Our target is a DUF2795 domain-containing protein from Haloferax.

Here is the target sequence: MAARPPQNETSDPDTIEFGIAALSDDVDAADIDYPADAQTIAQALDHVAVPIDAAGNTVTIDEVLEETQKSQFESRRDLLESLHPVFEQFRAKASKSLVARLRSLVPF

And here is the starting binder, a nanobody, numbered sequentially along its chain: QVQLVESGGGLVQAGGSLRLSCAASGITSSNNRRAWYRQDPGKQRALVARIFTIIVPIYDDSVKGRFTISRDNAKNTVHLQMNSLKPEDTAVYYCNAREYWSDIDYWGQGTQVTVSS

Predicted complex (target, then binder):
Amino acid sequence: MAARPPQNETSDPDTIEFGIAALSDDVDAADIDYPADAQTIAQALDHVAVPIDAAGNTVTIDEVLEETQKSQFESRRDLLESLHPVFEQFRAKASKSLVARLRSLVPF
Amino acid sequence: QVQLVESGGGLVQAGGSLRLSCAASGITSSNNRRAWYRQDPGKQRALVARIFTIIVPIYDDSVKGRFTISRDNAKNTVHLQMNSLKPEDTAVYYCNAREYWSDIDYWGQGTQVTVSS
Repeated sequence: MAARPPQNETSDPDTIEFGIAALSDDVDAADIDYPADAQTIAQALDHVAVPIDAAGNTVTIDEVLEETQKSQFESRRDLLESLHPVFEQFRAKASKSLVARLRSLVPF
Repeated sequence: QVQLVESGGGLVQAGGSLRLSCAASGITSSNNRRAWYRQDPGKQRALVARIFTIIVPIYDDSVKGRFTISRDNAKNTVHLQMNSLKPEDTAVYYCNAREYWSDIDYWGQGTQVTVSS
């Protein structure tokens, strides 16, 4: 038995990351100087649209930053901890909105 | 109760301008984000522009440089200045408000914009 086959022969669909996980490398690459304004962070992240679920829903970093109601972030940790509950809220809203849209299409 | 009332729509020739207004009541003039959406027949409403309190406004790519969203907190009113109008801008325009950390969207009744060639 071969010890461990190469992983490149196993079809692993592209890893899809959501919310904080999808954003974390972009945050590191942006090399943000903290403390940083929300607008500066949005610009440093190039106003990126962040995937929030497997259904293809996205939200811009601008909308996520706005929802925090924080104009300034003290560190990478402060930023990511502030964004996490916002992504959870948007994910939950997208699920409810799909159900509501399906109901509105049913003629009654 | 929250009410949003749009005004300023109408018929205009291509290249012309319109200024849409949305007066709100029953919601504060702050602590929420406001937007303009458009709806084409048989389609879902699509974002045109959104104005925030912390972040600069965002725009659909098709209107960048031509449309400007602005907010007058003293009058609890949001405007959409629509310049260099094109026939493809023809739609019903809806004003939207949403409070932070809320699932509830508030909508106006819509105002028709028609751009003739």

Every structure and every change in binding you will hear about is a computational prediction, and none has been confirmed by measurement.

We begin with F52Y+T53I+I58M, all in the binder's CDR2 loop. Phe52 rests against the target's Asp62, Glu63 and Glu66, Thr53 hydrogen-bonds to Glu66, and Ile58 just grazes Asp62. So, this variant versus the start: the variant is predicted to bind far more weakly. It has no reliable docked structure, so we cannot say which mutation is responsible. The start remains our parent sequence, the design we build on.

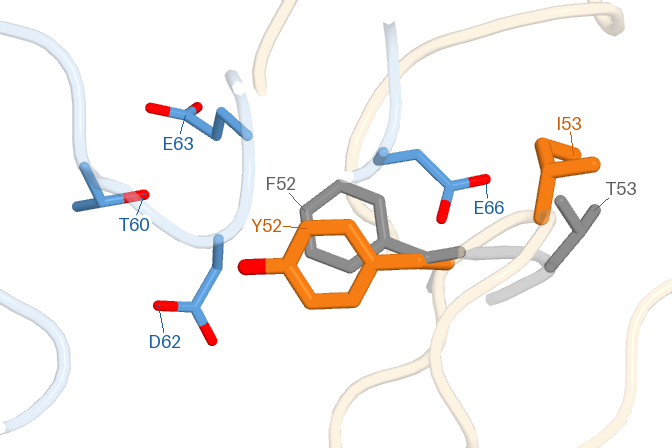
F52Y and T53I beside the target's Asp62, Glu63 and Glu66, with old side chains in gray, new ones in orange and target residues in blue. Here and below, any dashes link polar atoms that lie close in one sampled model; the text follows the consensus of the predictions, so the two can differ.

The next round is R33N+I55N+W101Y. Arg33, in CDR1, forms a salt bridge with the target's Glu67. Ile55 touches Ala38, Gln39, Asp62 and Leu65, and Trp101, in CDR3, lies against Glu67, Pro85, Val86 and Gln89. Per the model, these mutations probably impair recognition severely. No convincing complex emerges. Giving up a charge pair and two large nonpolar surfaces at once is plausibly too much.

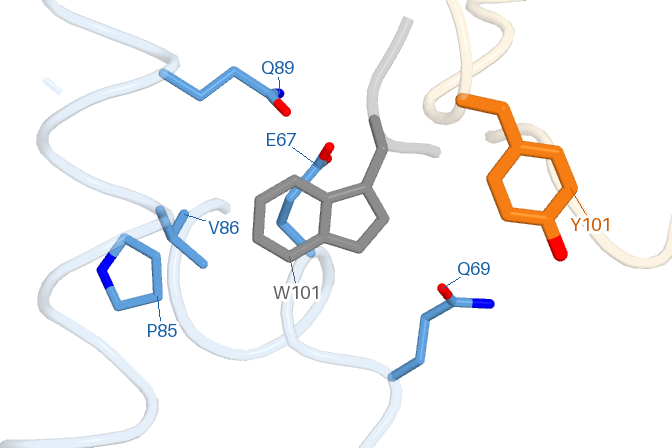
W101Y, overlaid on the parent pose, with the target's Glu67, Pro85, Val86 and Gln89.

Now take F52Y+T53I+P57G. Phe52 and Thr53 again start out against the target's acidic stretch from Asp62 to Glu66, while Pro57 has no lasting contact. In our computational screen, this combination is predicted to strengthen binding, and it becomes the parent sequence. Tyr52 adds a hydrogen bond to Asp62, Ile53 keeps the backbone bond to Glu66, and the Gly57 backbone bonds to Gln39. The binder also shifts: its Arg50 gains a salt bridge to Asp62, and its Arg33 trades Glu67 for Glu63. Since the first two mutations also appeared in round one, I suspect that replacing rigid proline with flexible glycine lets the loop accommodate them, though P57G is not tested alone.

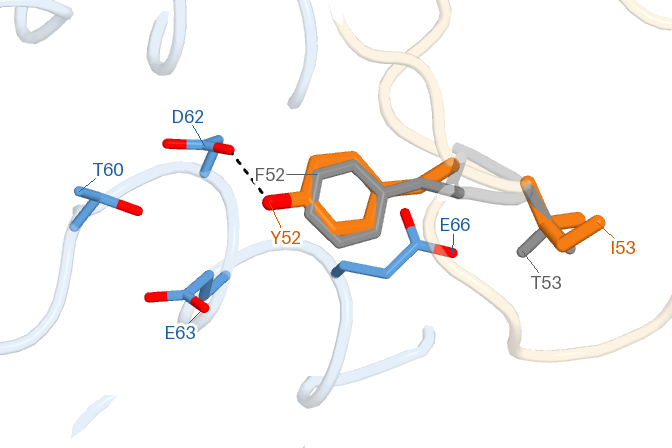
F52Y and T53I with the target's Thr60, Asp62, Glu63 and Glu66.

We move to R50Q+I54V+Y100L. Arg50 pairs with the target's Asp62, and Ile54 nestles against Glu66, Gln69, Lys70 and Ser71. Tyr100, in the shifted pose, contacts Phe90 and Lys93. Here's the takeaway: predicted binding deteriorates sharply. Gln50 finds no stable partner, Val54 no longer reaches Lys70, and Leu100 sits by Glu63 instead. Losing a positive charge beside an acidic surface is a likely cost, but all three changes could contribute.

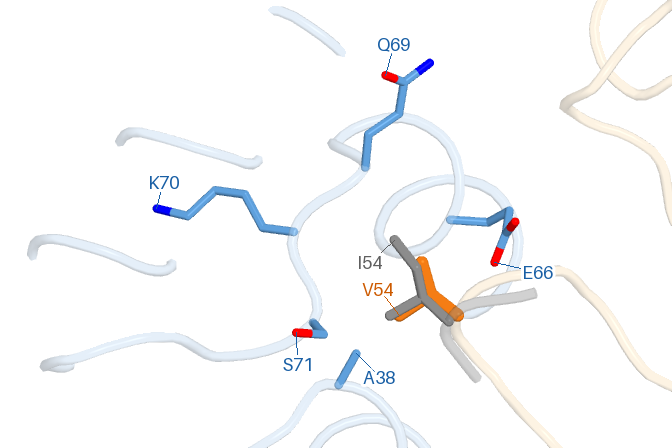
I54V with the target's Glu66, Gln69, Lys70 and Ser71.

Next is a single mutation, I55L. Ile55 fits against the target's Ala38, Gln39, Ala42 and Glu66, and its backbone bonds to Glu66. Of the two, the parent sequence and the variant, the better predicted binder is the parent, by a wide margin. The model cannot place the variant with confidence. Leucine is the same size as isoleucine but branches farther from the backbone, so this site seems to care about shape.

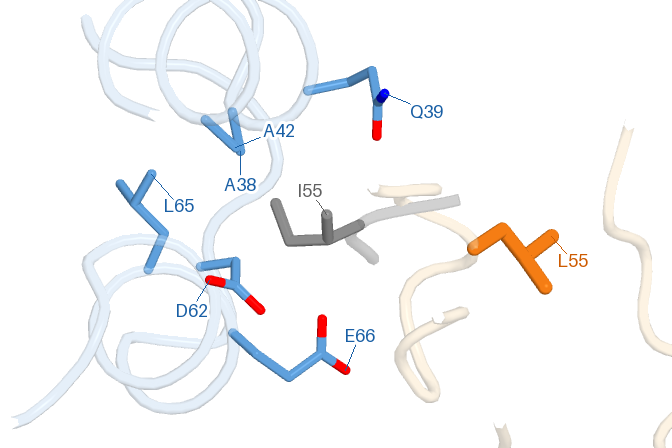
I55L, overlaid on the parent pose, with the target's Ala38, Gln39, Ala42 and Glu66.

Now consider I58M by itself. Ile58 currently touches the target's Ala42 and Asp62. So, I58M versus the parent: the variant is predicted to bind tighter, and we carry it forward. Met58 keeps both contacts and extends to Gln43 and Asp46, probably because its long, flexible chain can lie along the helix. This mutation was also part of round one, which suggests that its value depends on the surrounding loop.

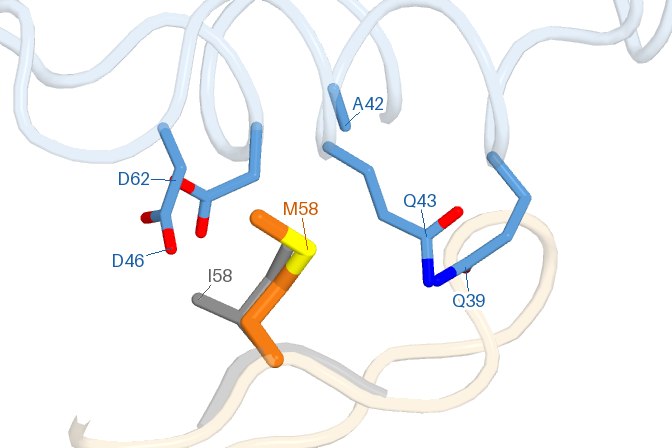
I58M with the target's Ala42, Gln43, Asp46 and Asp62.

At the same position comes M58E, replacing the methionine that spans the target's Ala42, Gln43, Asp46 and Asp62. Per the model, M58E probably impairs recognition badly, and it yields no trustworthy pose. Glutamate has similar reach, but it would bring a negative charge near two aspartates, so repulsion is the natural explanation.

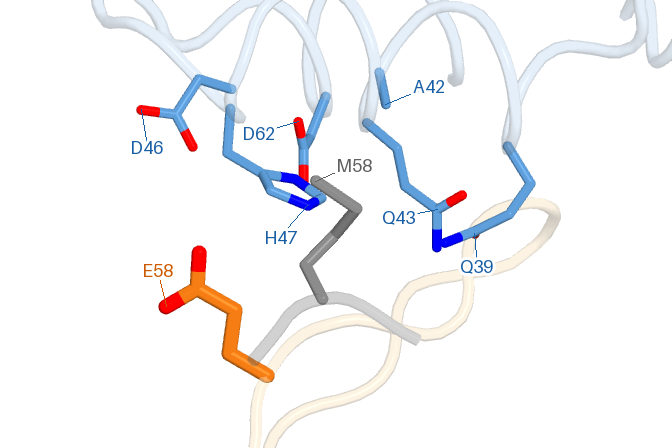
M58E with the target's Ala42, Gln43, Asp46 and Asp62.

With I55V, we revisit the isoleucine touching the target's Ala38, Gln39, Ala42, Asp62 and Glu66. In our screen, this mutation is predicted to weaken binding greatly. Val55 keeps the backbone bond to Glu66, but its packing shrinks to Ala42 and Asp62. Valine has isoleucine's branching and leucine has its size, and apparently the site needs both.

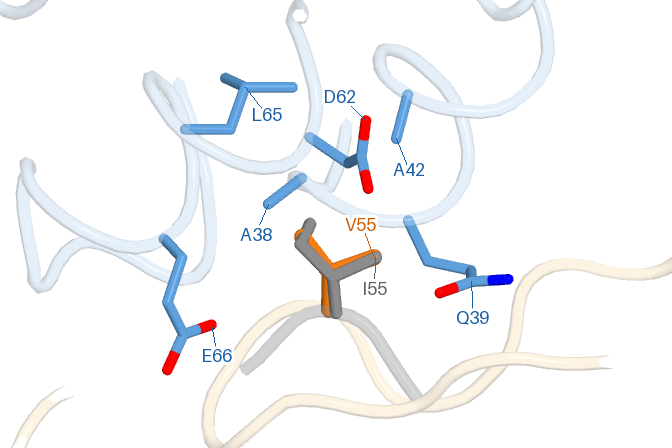
I55V with the target's Ala38, Gln39, Ala42, Asp62 and Glu66.

The following round is Y52F+Y100S+W101Y. Tyr52 hydrogen-bonds to the target's Asp62. Tyr100 and Trp101 both lean on Phe90 and Lys93, with Trp101 also covering Glu67 and Gln89. The takeaway here is that expected binding drops steeply. We get no dependable complex, perhaps because a hydrogen bond and much of CDR3's aromatic surface disappear together.

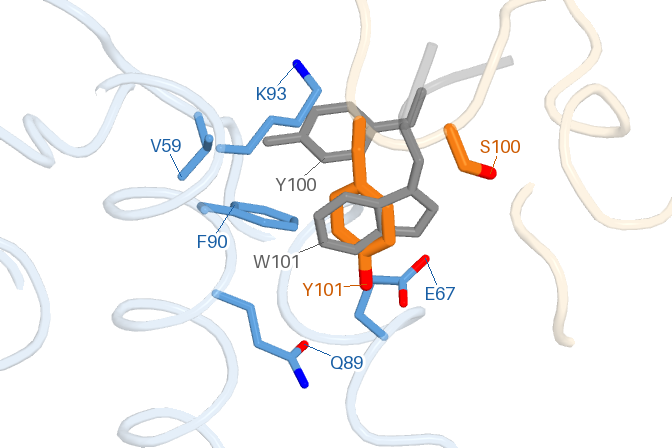
W101Y and Y100S, overlaid on the parent pose, with the target's Glu67, Gln89, Phe90 and Lys93.

Then we have Y52V+M58T+Y100R. Tyr52 covers the target's Asp62, Glu63 and Glu66, Met58 reaches across to Gln43 and Asp46, and Tyr100 touches Phe90 and Lys93. Between parent and variant, the better modelled binder is the parent, by far. The variant's placement is uncertain. Shortening two CDR2 side chains could account for the loss, so we learn little about arginine at position 100.

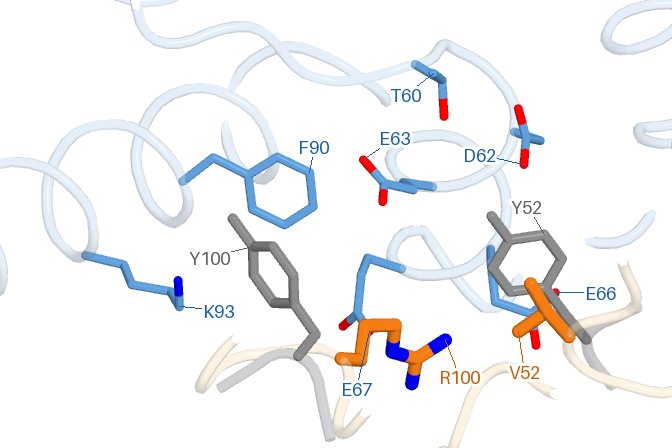
Y52V and Y100R, overlaid on the parent pose, with the target's Asp62, Glu63, Glu66, Phe90 and Lys93.

On to G57L+Y59W+R98L. The Gly57 backbone bonds to the target's Gln39, Tyr59 brushes Asp46 and His47, and Arg98 sits near the like-charged Lys93. So, against the parent, the variant is predicted to bind much more weakly. It settles into no clear pose. Any relief from charge repulsion may be outweighed by extra bulk in CDR2.

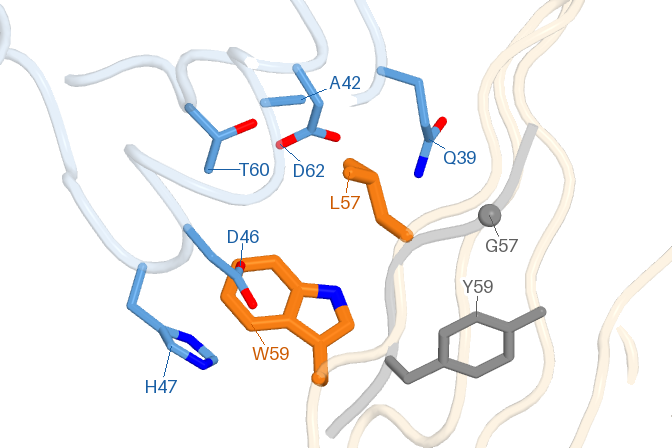
Y59W and G57L, overlaid on the parent pose, with the target's Gln39, Ala42, Asp46 and His47.

Our next mutation is S102G, at a CDR3 serine with no consistent target contact. Per the model, it probably leaves recognition about intact, and we keep the parent sequence. Gly102 makes no steady contact either, which fits. The binder's Arg98 exchanges its proximity to Lys93 for a salt bridge with Glu63, without evident net benefit.

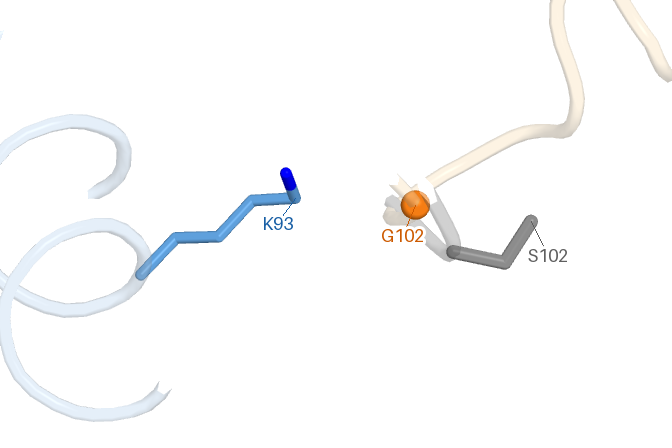
S102G with the target's Lys93.

Now Y52F+G57P+M58I restores three starting residues. At present, Tyr52 bonds to the target's Asp62, Gly57 bonds to Gln39, and Met58 lies along Ala42, Gln43 and Asp46. Our screen predicts that this weakens binding substantially, with no credible docking. That supports these three residues as a group, without ranking them.

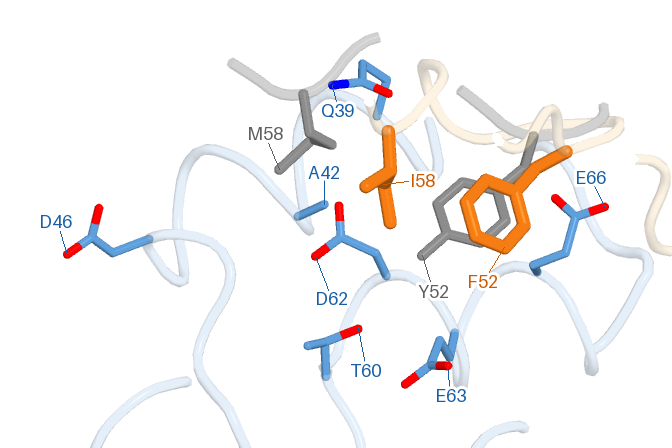
Y52F and M58I with the target's Ala42, Asp46, Asp62, Glu63 and Glu66.

Next comes R50W+Y52L+R98L. Arg50 by now bridges both Asp46 and Asp62 on the target, Tyr52 also bonds to Asp62, and Arg98 is near Lys93. Here's the takeaway: computed binding falls a long way. The complex is poorly defined. Neither tryptophan nor leucine can replace those salt bridges or the tyrosine hydroxyl, so the acidic patch probably loses its partners.

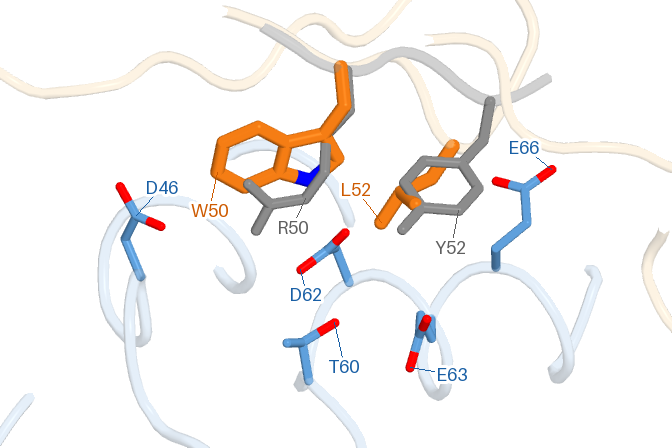
Y52L and R50W, overlaid on the parent pose, with the target's Asp46, Asp62, Glu63 and Glu66.

Let's turn to V56T+Y100R+S102G. Val56 touches the target's Gln39 and bonds to it through the backbone, Tyr100 rests on Phe90 and Lys93, and Ser102 has no regular partner. Of the two designs, the better predicted binder is the variant, which becomes the parent sequence. Thr56, shaped like valine but carrying a hydroxyl, adds another hydrogen bond to Gln39. Arg100 forms a salt bridge with Glu67, while Gly102 only skims Glu63. Since S102G alone made little difference, the two new polar interactions are the likelier source of the gain, though we cannot separate them.

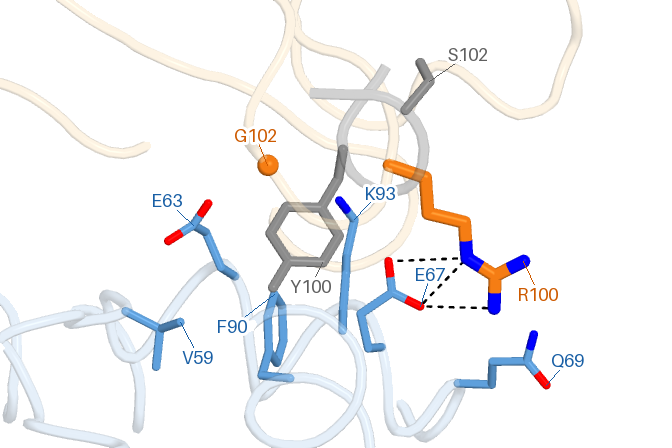
Y100R and S102G with the target's Glu63, Glu67, Phe90 and Lys93.

Now look at T56M, where Thr56 holds the target's Gln39 through both backbone and side chain. So, T56M versus the parent: the variant is expected to bind far more weakly. Only the backbone bond survives at Met56, and the binder shifts. Tyr52 loses its hydrogen bond to Asp62, and Met58 leaves Gln43 and Asp46. Both valine and threonine have been accommodated here, so methionine's length may matter as well as the missing hydroxyl.

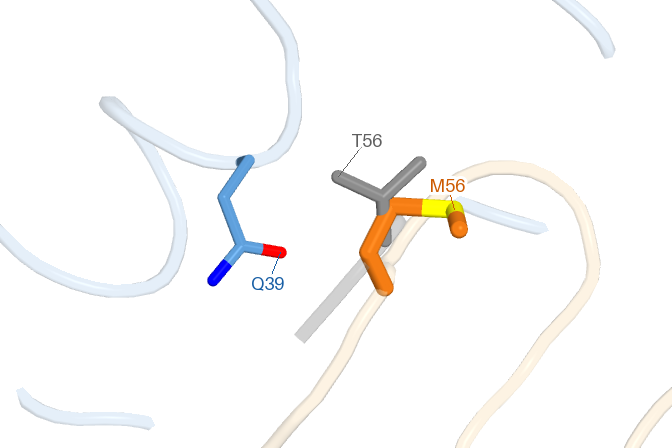
T56M with the target's Gln39.

Another round combines I53S+G57P+M58I. The backbones of Ile53 and Gly57 bond to the target's Glu66 and Gln39, respectively, and Met58 contacts Ala42, Gln43, Asp46 and Asp62. Per the model, this probably impairs recognition heavily. Ser53 gains a hydrogen bond to Glu66, but Pro57 and Ile58 make no lasting contacts, and the binder's Arg50 loses Asp46. Proline has no backbone NH to donate and stiffens the loop, so the extra bond plausibly cannot compensate for this stretch disengaging.

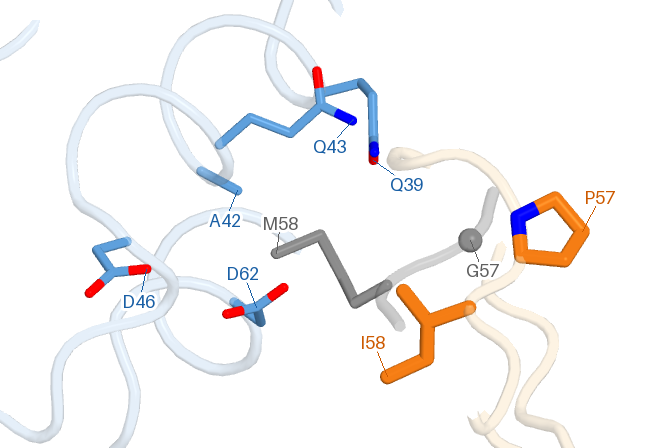
M58I and G57P with the target's Gln39, Ala42, Gln43, Asp46 and Asp62.

That leaves the round-fifteen design as the overall best. It carries F52Y+T53I+V56T+P57G+I58M+Y100R+S102G, has a confidently modelled interface, and is predicted to bind far better than the start.

Here is its sequence: QVQLVESGGGLVQAGGSLRLSCAASGITSSNNRRAWYRQDPGKQRALVARIYIIITGMYDDSVKGRFTISRDNAKNTVHLQMNSLKPEDTAVYYCNARERWGDIDYWGQGTQVTVSS

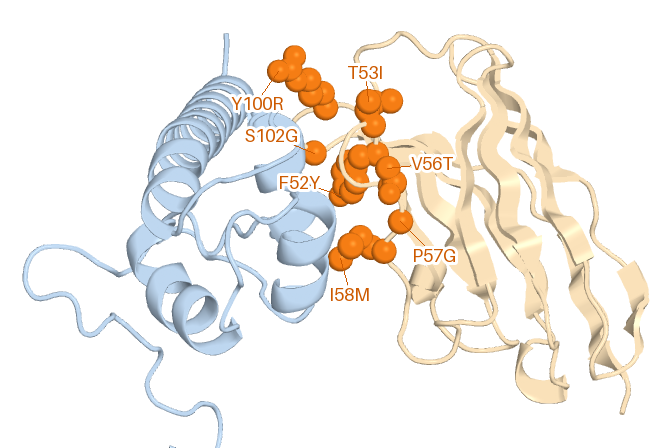
The whole final complex, with the target in pale blue, the binder in pale orange and side chains that differ from the start as orange spheres.

So what does this target want? The predictions favor a CDR2 loop whose backbone grips the target's Glu66 through positions 53 to 55, and Gln39 through positions 56 and 57. Along that loop, they favor isoleucine specifically at 55, compact threonine at 56 and long, uncharged methionine at 58. Ile54 and Gly57 also belong to the favored arrangement, although that evidence comes from combined mutations.

With the same caveat, the predictions favor positive charges and hydrogen-bond donors facing the target's acidic residues: Arg50 toward Asp46 and Asp62, Tyr52 toward Asp62, and Arg100 toward Glu67. The binder's Trp101 supplies a broad aromatic face against Glu67, Gln89, Phe90 and Lys93, while position 102 accepts serine or glycine.

The models argue against a negative charge at 58, a long side chain at 56, even conservative swaps at 55, and combinations that put proline or bulk at 57 or strip the polar groups from 50 and 52.